# Minibinder against a Spirochaetota two-component response regulator

Target, a two-component system response regulator (the sequence may be one domain of it): MNILIVDDKKELCDILEDFLNELNFYKIDKVYNGLEALKKIEEKKYDLMISDIKMPIMDGIELVKNIKKLNISLHIILISGQSDLIESLQNRNLGKYDFLIKPIDTKKLTEILKSIWVF

Starting binder, 72 residues: EEEEEEEEEGEGGRERRLRIIRMMFSFAAKARPRKLSEEEAMKEFDEMLKKLKPPPSMTRRYRAFVLLWVED

Here is the predicted structure of the unmutated complex.
Amino acid sequence: MNILIVDDKKELCDILEDFLNELNFYKIDKVYNGLEALKKIEEKKYDLMISDIKMPIMDGIELVKNIKKLNISLHIILISGQSDLIESLQNRNLGKYDFLIKPIDTKKLTEILKSIWVF
Amino acid sequence: EEEEEEEEEGEGGRERRLRIIRMMFSFAAKARPRKLSEEEAMKEFDEMLKKLKPPPSMTRRYRAFVLLWVED
């Protein structure tokens, strides 16, 4: 399973990677904005992207819109510190994205991973 | 089969590391609504970690992580 972590906070990327490593997910790339994420997705196949919404250069919403244009198979988890924004996006019911509130609830993240991958 | 990178941690070390990681996310979730100052958050965080006795490199990384949630 190839995972891409996208968050402008390097420390979050590192610790999220530590958590995923403990669940035996080791194929992890980290980038720190939406533009870098889009370039990586065009260069390499990922099974899961975990991305912050609020980022410089290209935010997570714009990133997801660009990814949809590629018509690729990629599971997306969006992370936000703003519960109102996530609730609004979920109420649209326009995409199959999972959402997490920062700080990340590792129990919920594990449940999402189990739904995607047998581990 | 690249086990060499994790040999010194062992299974007990992995279990401890996972506990620390889970506690960090749980701590951040509880601390954010309380709007702790950086000093208050680090004091509470350090006290929590004393019982877990993490490796120094892990402590530095996780300390910086906690500060992300206090500022936002």

Every structure and every binding outcome on this page was computed: the outcomes come from scoring the interfaces of predicted structures, and nothing was measured.

## Binder helices 2 and 4 along target D14, I15 and P103

The first mutant carried R61Q. R61 sits in helix 4 of the binder, where it lay against target D14 and I15 and formed a salt bridge with target D18. For binding to the target, R61Q was predicted to be detrimental, and the starting design remained the incumbent. The model gave no trustworthy placement for Q61, so its contacts cannot be read. A likely reason is charge: glutamine is neutral and cannot form a salt bridge with D18.

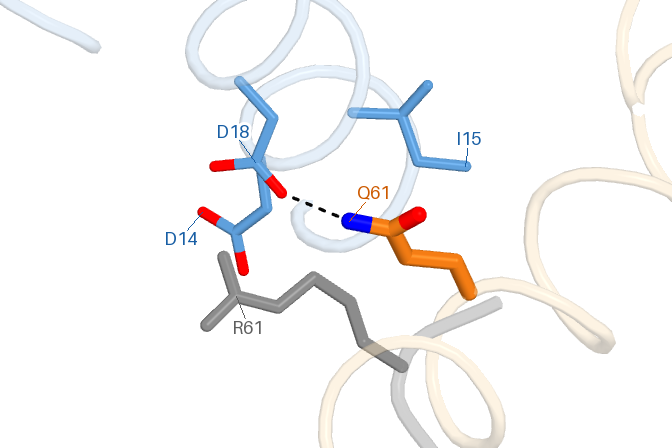
Close-up of R61Q with target residues D14, I15 and D18; the old side chain is gray, the new one orange and the target blue. Each close-up shows one of several predicted models, with close polar atoms joined by dashes; only those that persist from model to model count as bonds in the text.

The next substitution was A28M. A28, in helix 2, was a small residue resting against target P103. In the comparison of A28M with the incumbent, the predicted advantage went to the incumbent, which was kept. Again the pose was too uncertain to show where the new side chain went. Methionine is much larger than alanine, so crowding near P103 may be the cause.

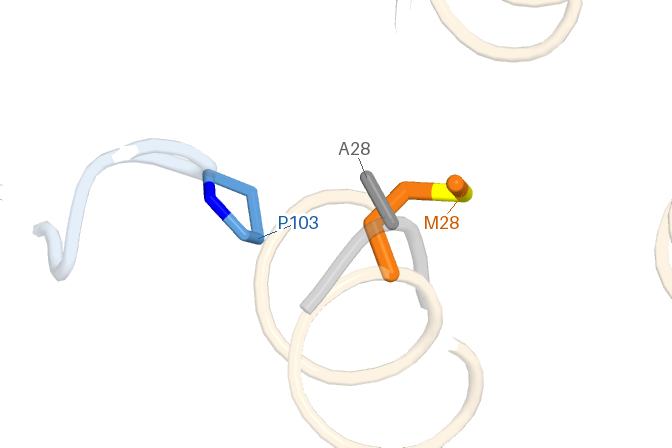
Close-up of A28M beside target residue P103.

The third mutant combined F25Y/F65A. F25, in helix 2, packed on target I15, I104 and T106; F65, in helix 4, packed on target L12 and I15. Against the target, the F25Y/F65A variant was predicted to perform better than the incumbent, and it became the new one. Y25 kept all three of its predecessor's contacts, while A65 retained only a marginal touch on I15. Elsewhere, binder R14 gained a hydrogen bond to target N24, while R32 lost its packing on P103 and W69 its packing on K102. Tyrosine probably suits position 25 because it keeps the aromatic ring, but the two substitutions were not separated, so neither can be credited alone.

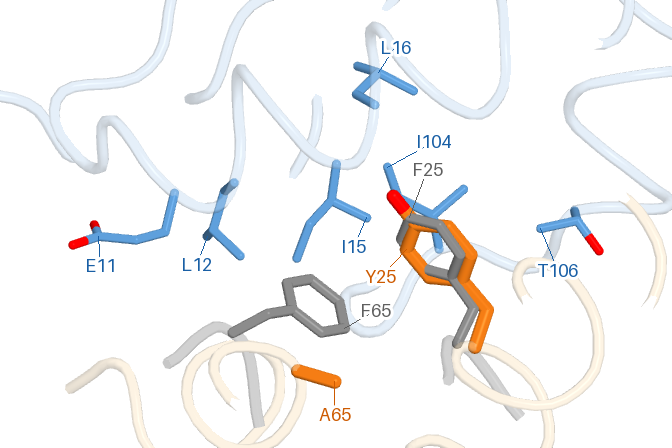
Close-up of F25Y and F65A with target residues E11, L12, I15, L16, I104 and T106.

## The C-terminal end of helix 4, near target L12 and K102

L67K changed a helix 4 residue that had no steady contact with the target. On the matter of L67K, predicted binding was unaffected, and the incumbent stayed in place. K67 made no steady contact either. With nothing gained or lost at the interface, the swap of a greasy side chain for a charged one apparently had little to act on.

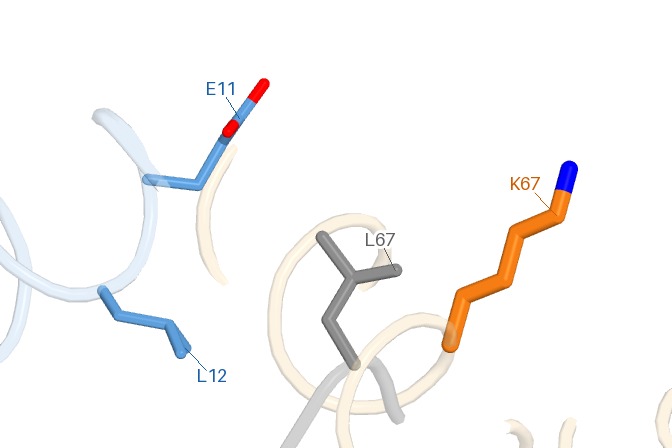
Close-up of L67K with the nearby target residues E11 and L12.

One step along the helix, L68V/W69F changed two neighbors together. In the incumbent, L68 packed on target L12 and W69 on target P103. For binding to the target, the pair was predicted to be beneficial, and it was carried forward. V68 now reached K9, E11 and L12, and F69 touched L12, K102 and P103. R14 also gained a hydrogen bond from its side chain to the backbone of target E22. Smaller hydrophobic side chains may have let this end of the helix settle closer, though the result belongs to the pair.

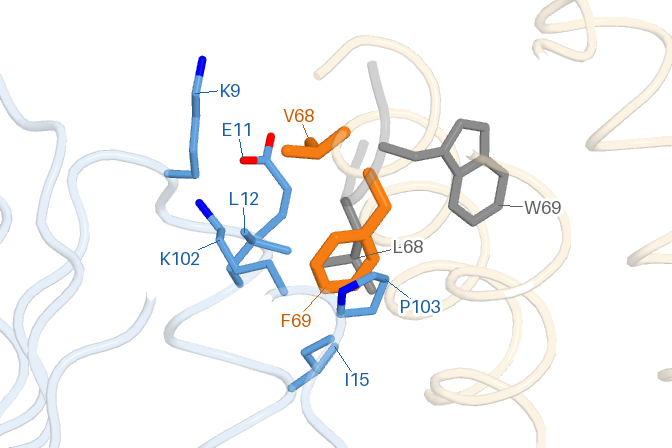
Close-up of L68V and W69F, with the old binder laid onto the new pose, and target residues K9, E11, L12, I15, K102 and P103.

## Target E22 and the P103 loop

M58R altered a residue in helix 4 that had made no steady contact with the target. Comparing M58R with the incumbent, the predicted advantage went to the mutant, which took over as incumbent. R58 formed a salt bridge with target E22, while binder Y62 lost its hydrogen bond to target D18. The simplest reading is that a positive charge near an acidic residue added more than the lost hydrogen bond cost.

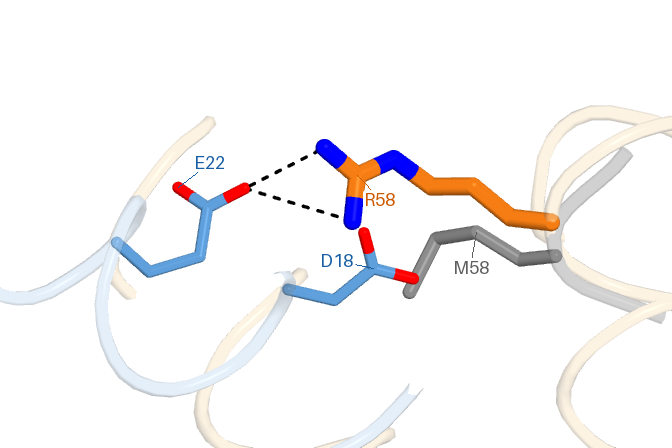
Close-up of M58R with target residues D18 and E22.

A29Q came next. A29, in helix 2, packed on target P103. Against the target, the A29Q variant was predicted to perform on par with the incumbent, which was retained. Q29 still packed on P103 and added a side-chain hydrogen bond to that residue's backbone. The extra bond may have been offset by the cost of burying part of a longer, polar side chain.

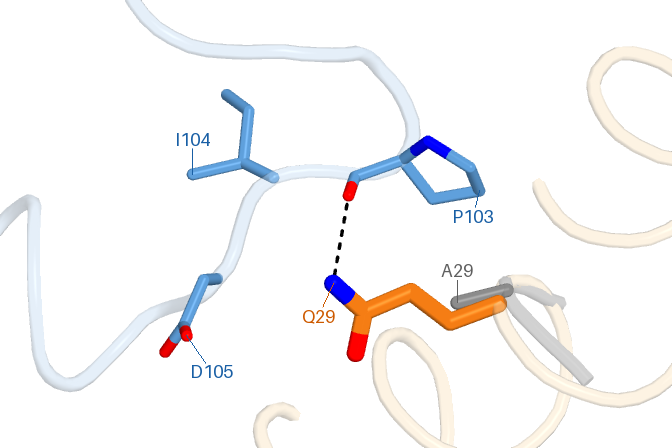
Close-up of A29Q with target residues P103, I104 and D105.

## Binder Y62, R22 and R17 across the target helix

Y62F removed only a hydroxyl group. Y62, in helix 4, packed on target I15 in the incumbent, its hydrogen bond to D18 having already gone with M58R. On the matter of Y62F, predicted binding suffered badly, and the incumbent was kept. No reliable pose emerged for F62. The packing on I15 alone does not explain so large a loss, since phenylalanine keeps the ring; the missing polar group may matter in a way the contacts do not show.

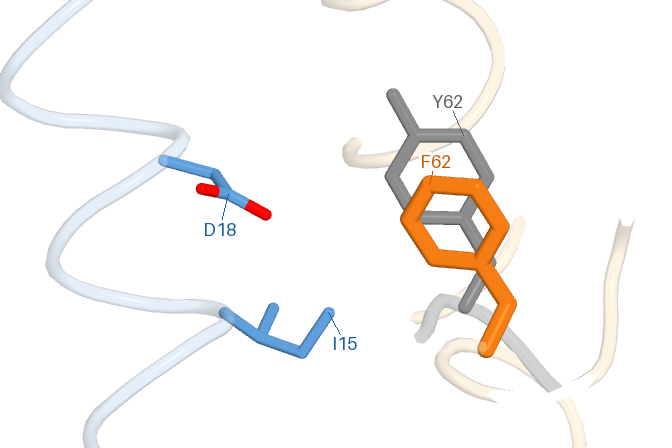
Close-up of Y62F with target residues I15 and D18.

R22K exchanged one positively charged residue for another in helix 2, where R22 packed on target T106. For binding to the target, R22K was predicted to be neutral, and the incumbent did not change. K22 kept T106 and also touched F19. Both side chains are long and positively charged, which fits the near-equal result.

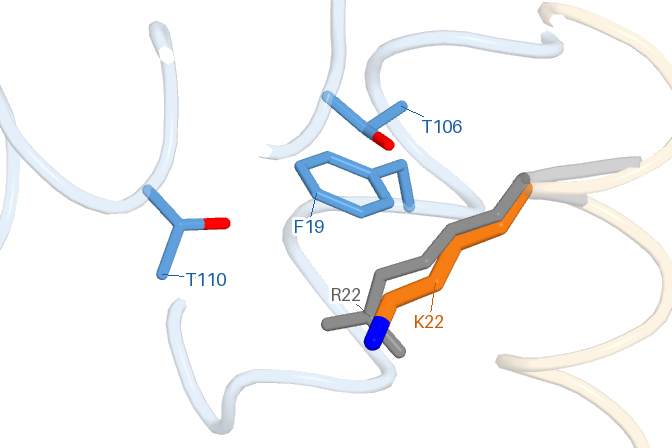
Close-up of R22K with target residues F19, T106 and T110.

R17F replaced a helix 2 arginine that both packed on target E22 and formed a salt bridge with it. In the comparison of R17F with the incumbent, the predicted advantage was the incumbent's, and it remained. F17 still packed on E22, but the salt bridge was gone. An uncharged aromatic ring is probably a poor partner for an acidic side chain.

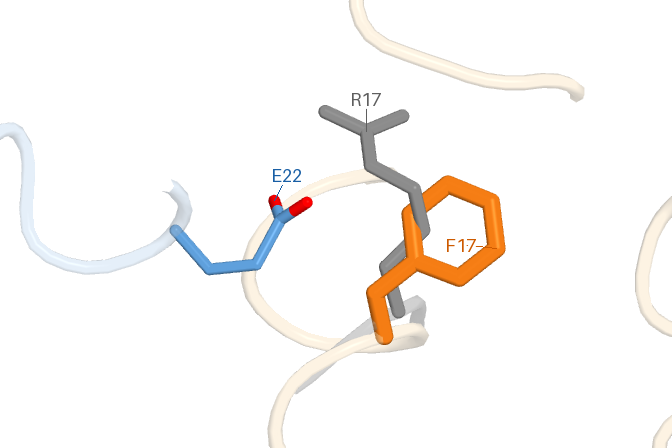
Close-up of R17F with target residue E22.

## The C-terminal loop and the I104–T106 strip

D72P changed the last residue of the binder, a loop position where D72 formed a salt bridge with target K102. Against the target, the D72P variant was predicted to perform on par with the incumbent, which was not replaced. P72 made no steady contact, and R32 lost its packing on P103 and its hydrogen bond to the backbone of K102. Binder E71, however, gained a salt bridge with target K9, which may have made up for some of the loss.

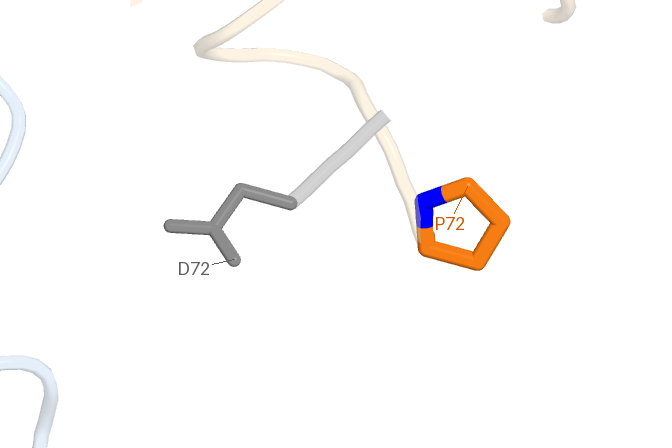
Close-up of D72P, with the old binder laid onto the new pose and no target residue close enough to be drawn.

R22H/Y25L was a double mutant in helix 2. R22 packed on target T106, and Y25 on P103, I104 and T106. On the matter of R22H/Y25L, predicted binding suffered heavily, and the incumbent stood. The whole pose shifted: H22 made only marginal contact with I104 and T106, L25 packed on I15, L16 and I104, and the contacts of R14 with E22, L18 with L23 and A28 with P103 disappeared. Y62 regained its hydrogen bond to D18, evidently without rescuing the mutant. Losing the aromatic ring at position 25 may have contributed, but the two substitutions were not tested apart.

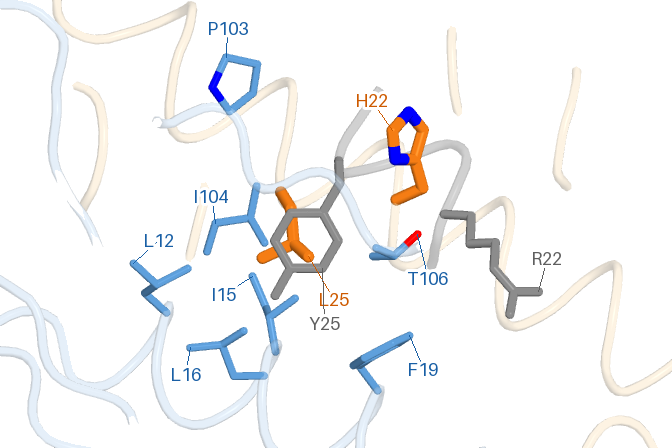
Close-up of Y25L and R22H with target residues L12, I15, L16, F19, P103, I104 and T106.

## Binder positions 69, 21 and 72, between target L12 and K102

F69L returned to the end of helix 4, where F69 packed on target L12, K102 and P103. For binding to the target, F69L was predicted to be beneficial, and it became the incumbent. L69 touched only L12. I21 gained packing on I15 and D72 on L12, but D72 also came near the like-charged target D52, and Y25 and R32 each lost a contact. The contact changes point both ways and do not clearly explain the gain; a smaller hydrophobic side chain may simply fit better beside L12.

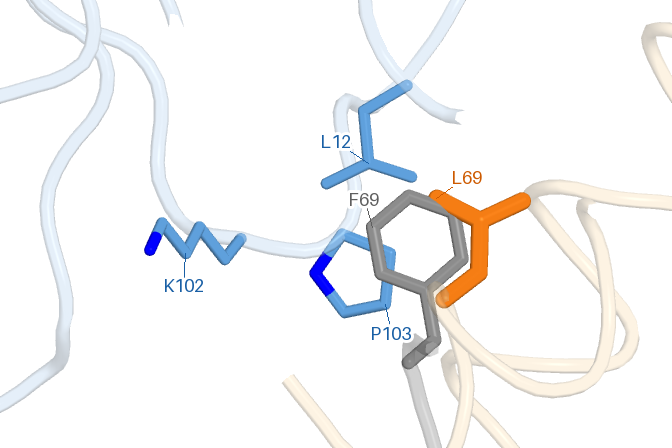
Close-up of F69L with target residues L12, K102 and P103.

I21L/D72Q paired a helix 2 change with one in the terminal loop. I21 packed on target I15, D18 and F19; D72 formed salt bridges with K9 and K102, packed on L12 and K102, and lay near D52. In the comparison of I21L/D72Q with the incumbent, the prediction was a tie, so the incumbent was kept. L21 held the same three contacts, as expected of a hydrophobic residue of the same size, while Q72 kept only its packing on K102.

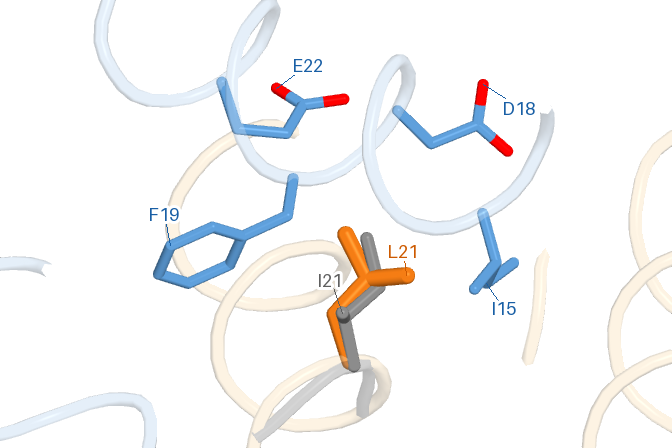
Close-up of I21L with target residues I15, D18, F19 and E22.

E9P/D72Q joined the same loop change to one in helix 1, where E9 had no steady target contact. Against the target, the E9P/D72Q variant was predicted to perform on par with the incumbent, which stayed. P9 made no contact either, and Q72 packed on K102 and formed a hydrogen bond with it. That neutral bond may partly stand in for the lost salt bridges.

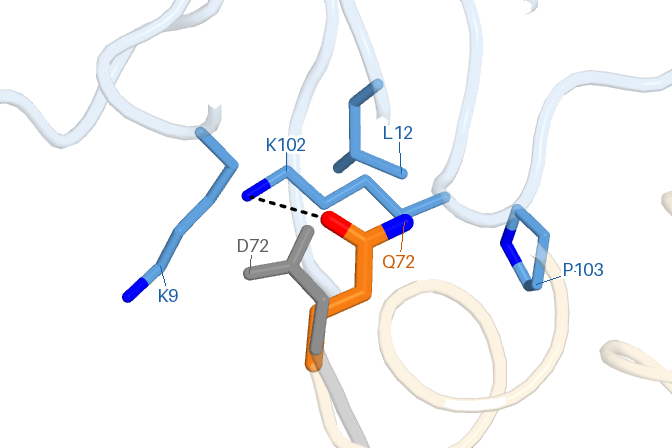
Close-up of D72Q with target residues K9, L12, K102 and P103.

## Helix 4 near R58, helix 2 near P103, and the last residue

S57R placed an arginine beside R58 in helix 4, at a position without steady target contact. On the matter of S57R, predicted binding suffered severely, and the incumbent was retained. R57 made no steady contact, yet the pose shifted, R58 lost its salt bridge with E22, and D72 lost its packing on L12. Crowding two positive charges together may have disturbed R58, though the contacts do not prove it.

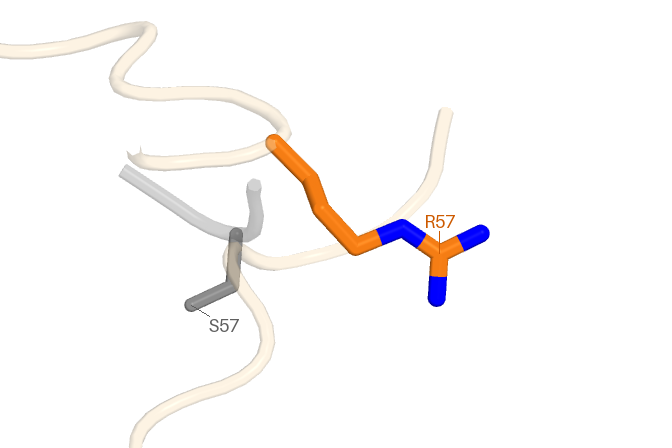
Close-up of S57R, with the old binder laid onto the new pose and no target residue close enough to be drawn.

M24Y/R32W changed two helix 2 residues: M24 packed on target I15, and R32 on P103. For binding to the target, M24Y/R32W was predicted to be strongly detrimental, and the incumbent held. Both new side chains kept their predecessors' contacts, and Y25 and R61 gained packing on I15. R14 lost its hydrogen bond to N24, L18 its packing on L23 and I21 its packing on I15. Two bulky aromatic rings may have strained the helix's fit, but the blame cannot be divided between them.

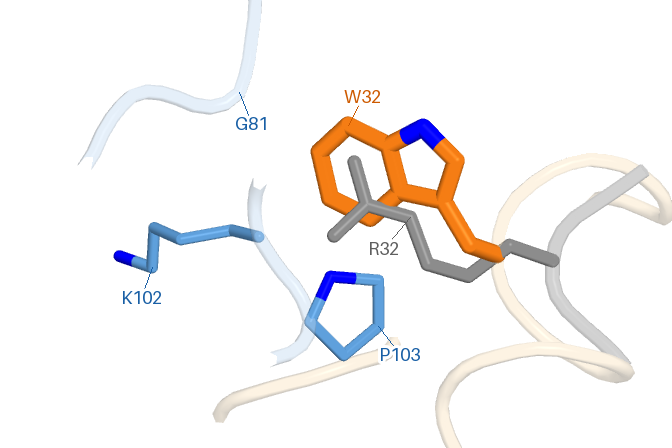
Close-up of R32W with target residues G81, K102 and P103.

D72Q was then made alone, replacing the residue that bridged to K9 and K102 and sat near D52. In the comparison of D72Q with the incumbent, the prediction was again a tie, and the incumbent was unchanged. Q72 kept its packing on K102 but neither salt bridge. Removing the negative charge also removed the like-charge proximity to D52, which may have balanced the loss.

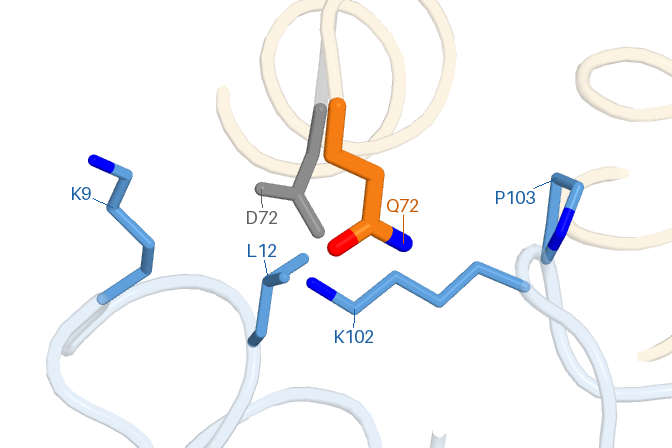
Close-up of D72Q with target residues K9, L12, K102 and P103.

## The best design and what this target wants

The best design was the F69L mutant, which also carried F25Y, F65A, L68V and M58R. It was predicted to bind far better than the starting design, with a confident modelled interface.

Final binder: EEEEEEEEEGEGGRERRLRIIRMMYSFAAKARPRKLSEEEAMKEFDEMLKKLKPPPSRTRRYRAAVLVLVED

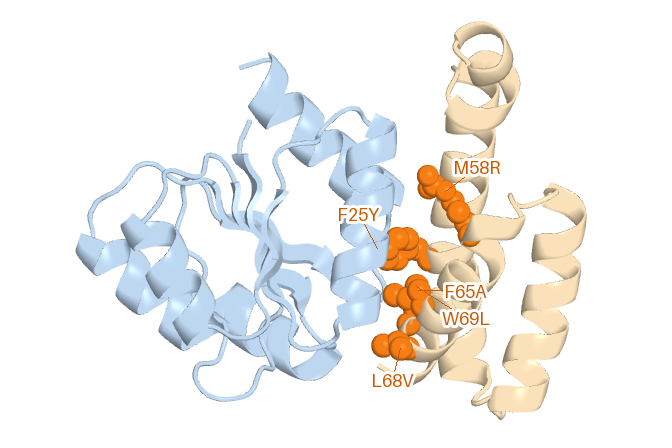
The whole final complex, with the target pale blue, the binder pale orange and the side chains that differ from the start shown as orange spheres.

The predictions favored positive charge opposite the acidic residues of the target. R17 and R58 both paired with E22, and R61 paired with D18; neutral replacements at 17 and 61 were predicted to weaken binding, and arginine at 58 to strengthen it. More arginine was not automatically better, as S57R showed.

Between the charges, the target's I15, L12 and F19 called for hydrophobic side chains of moderate size. Isoleucine or leucine appeared to serve at 21, and leucine at 69 was preferred to phenylalanine. Valine at 68 and alanine at 65 were favored only as parts of double mutants, so their own value is uncertain. Tyrosine at 62 looked important, although the contacts do not say why. Tyrosine at 25 was also part of the best design, but both tests there involved a second substitution.

Near P103, the predictions favored keeping alanine at 28 and avoiding a bulky replacement; position 29 tolerated glutamine. Aromatic residues at 24 and 32 are best avoided together, since their separate effects are unknown. Lysine did as well as arginine at 22, and position 72 accepted aspartate, glutamine or proline, so its salt bridges seemed dispensable.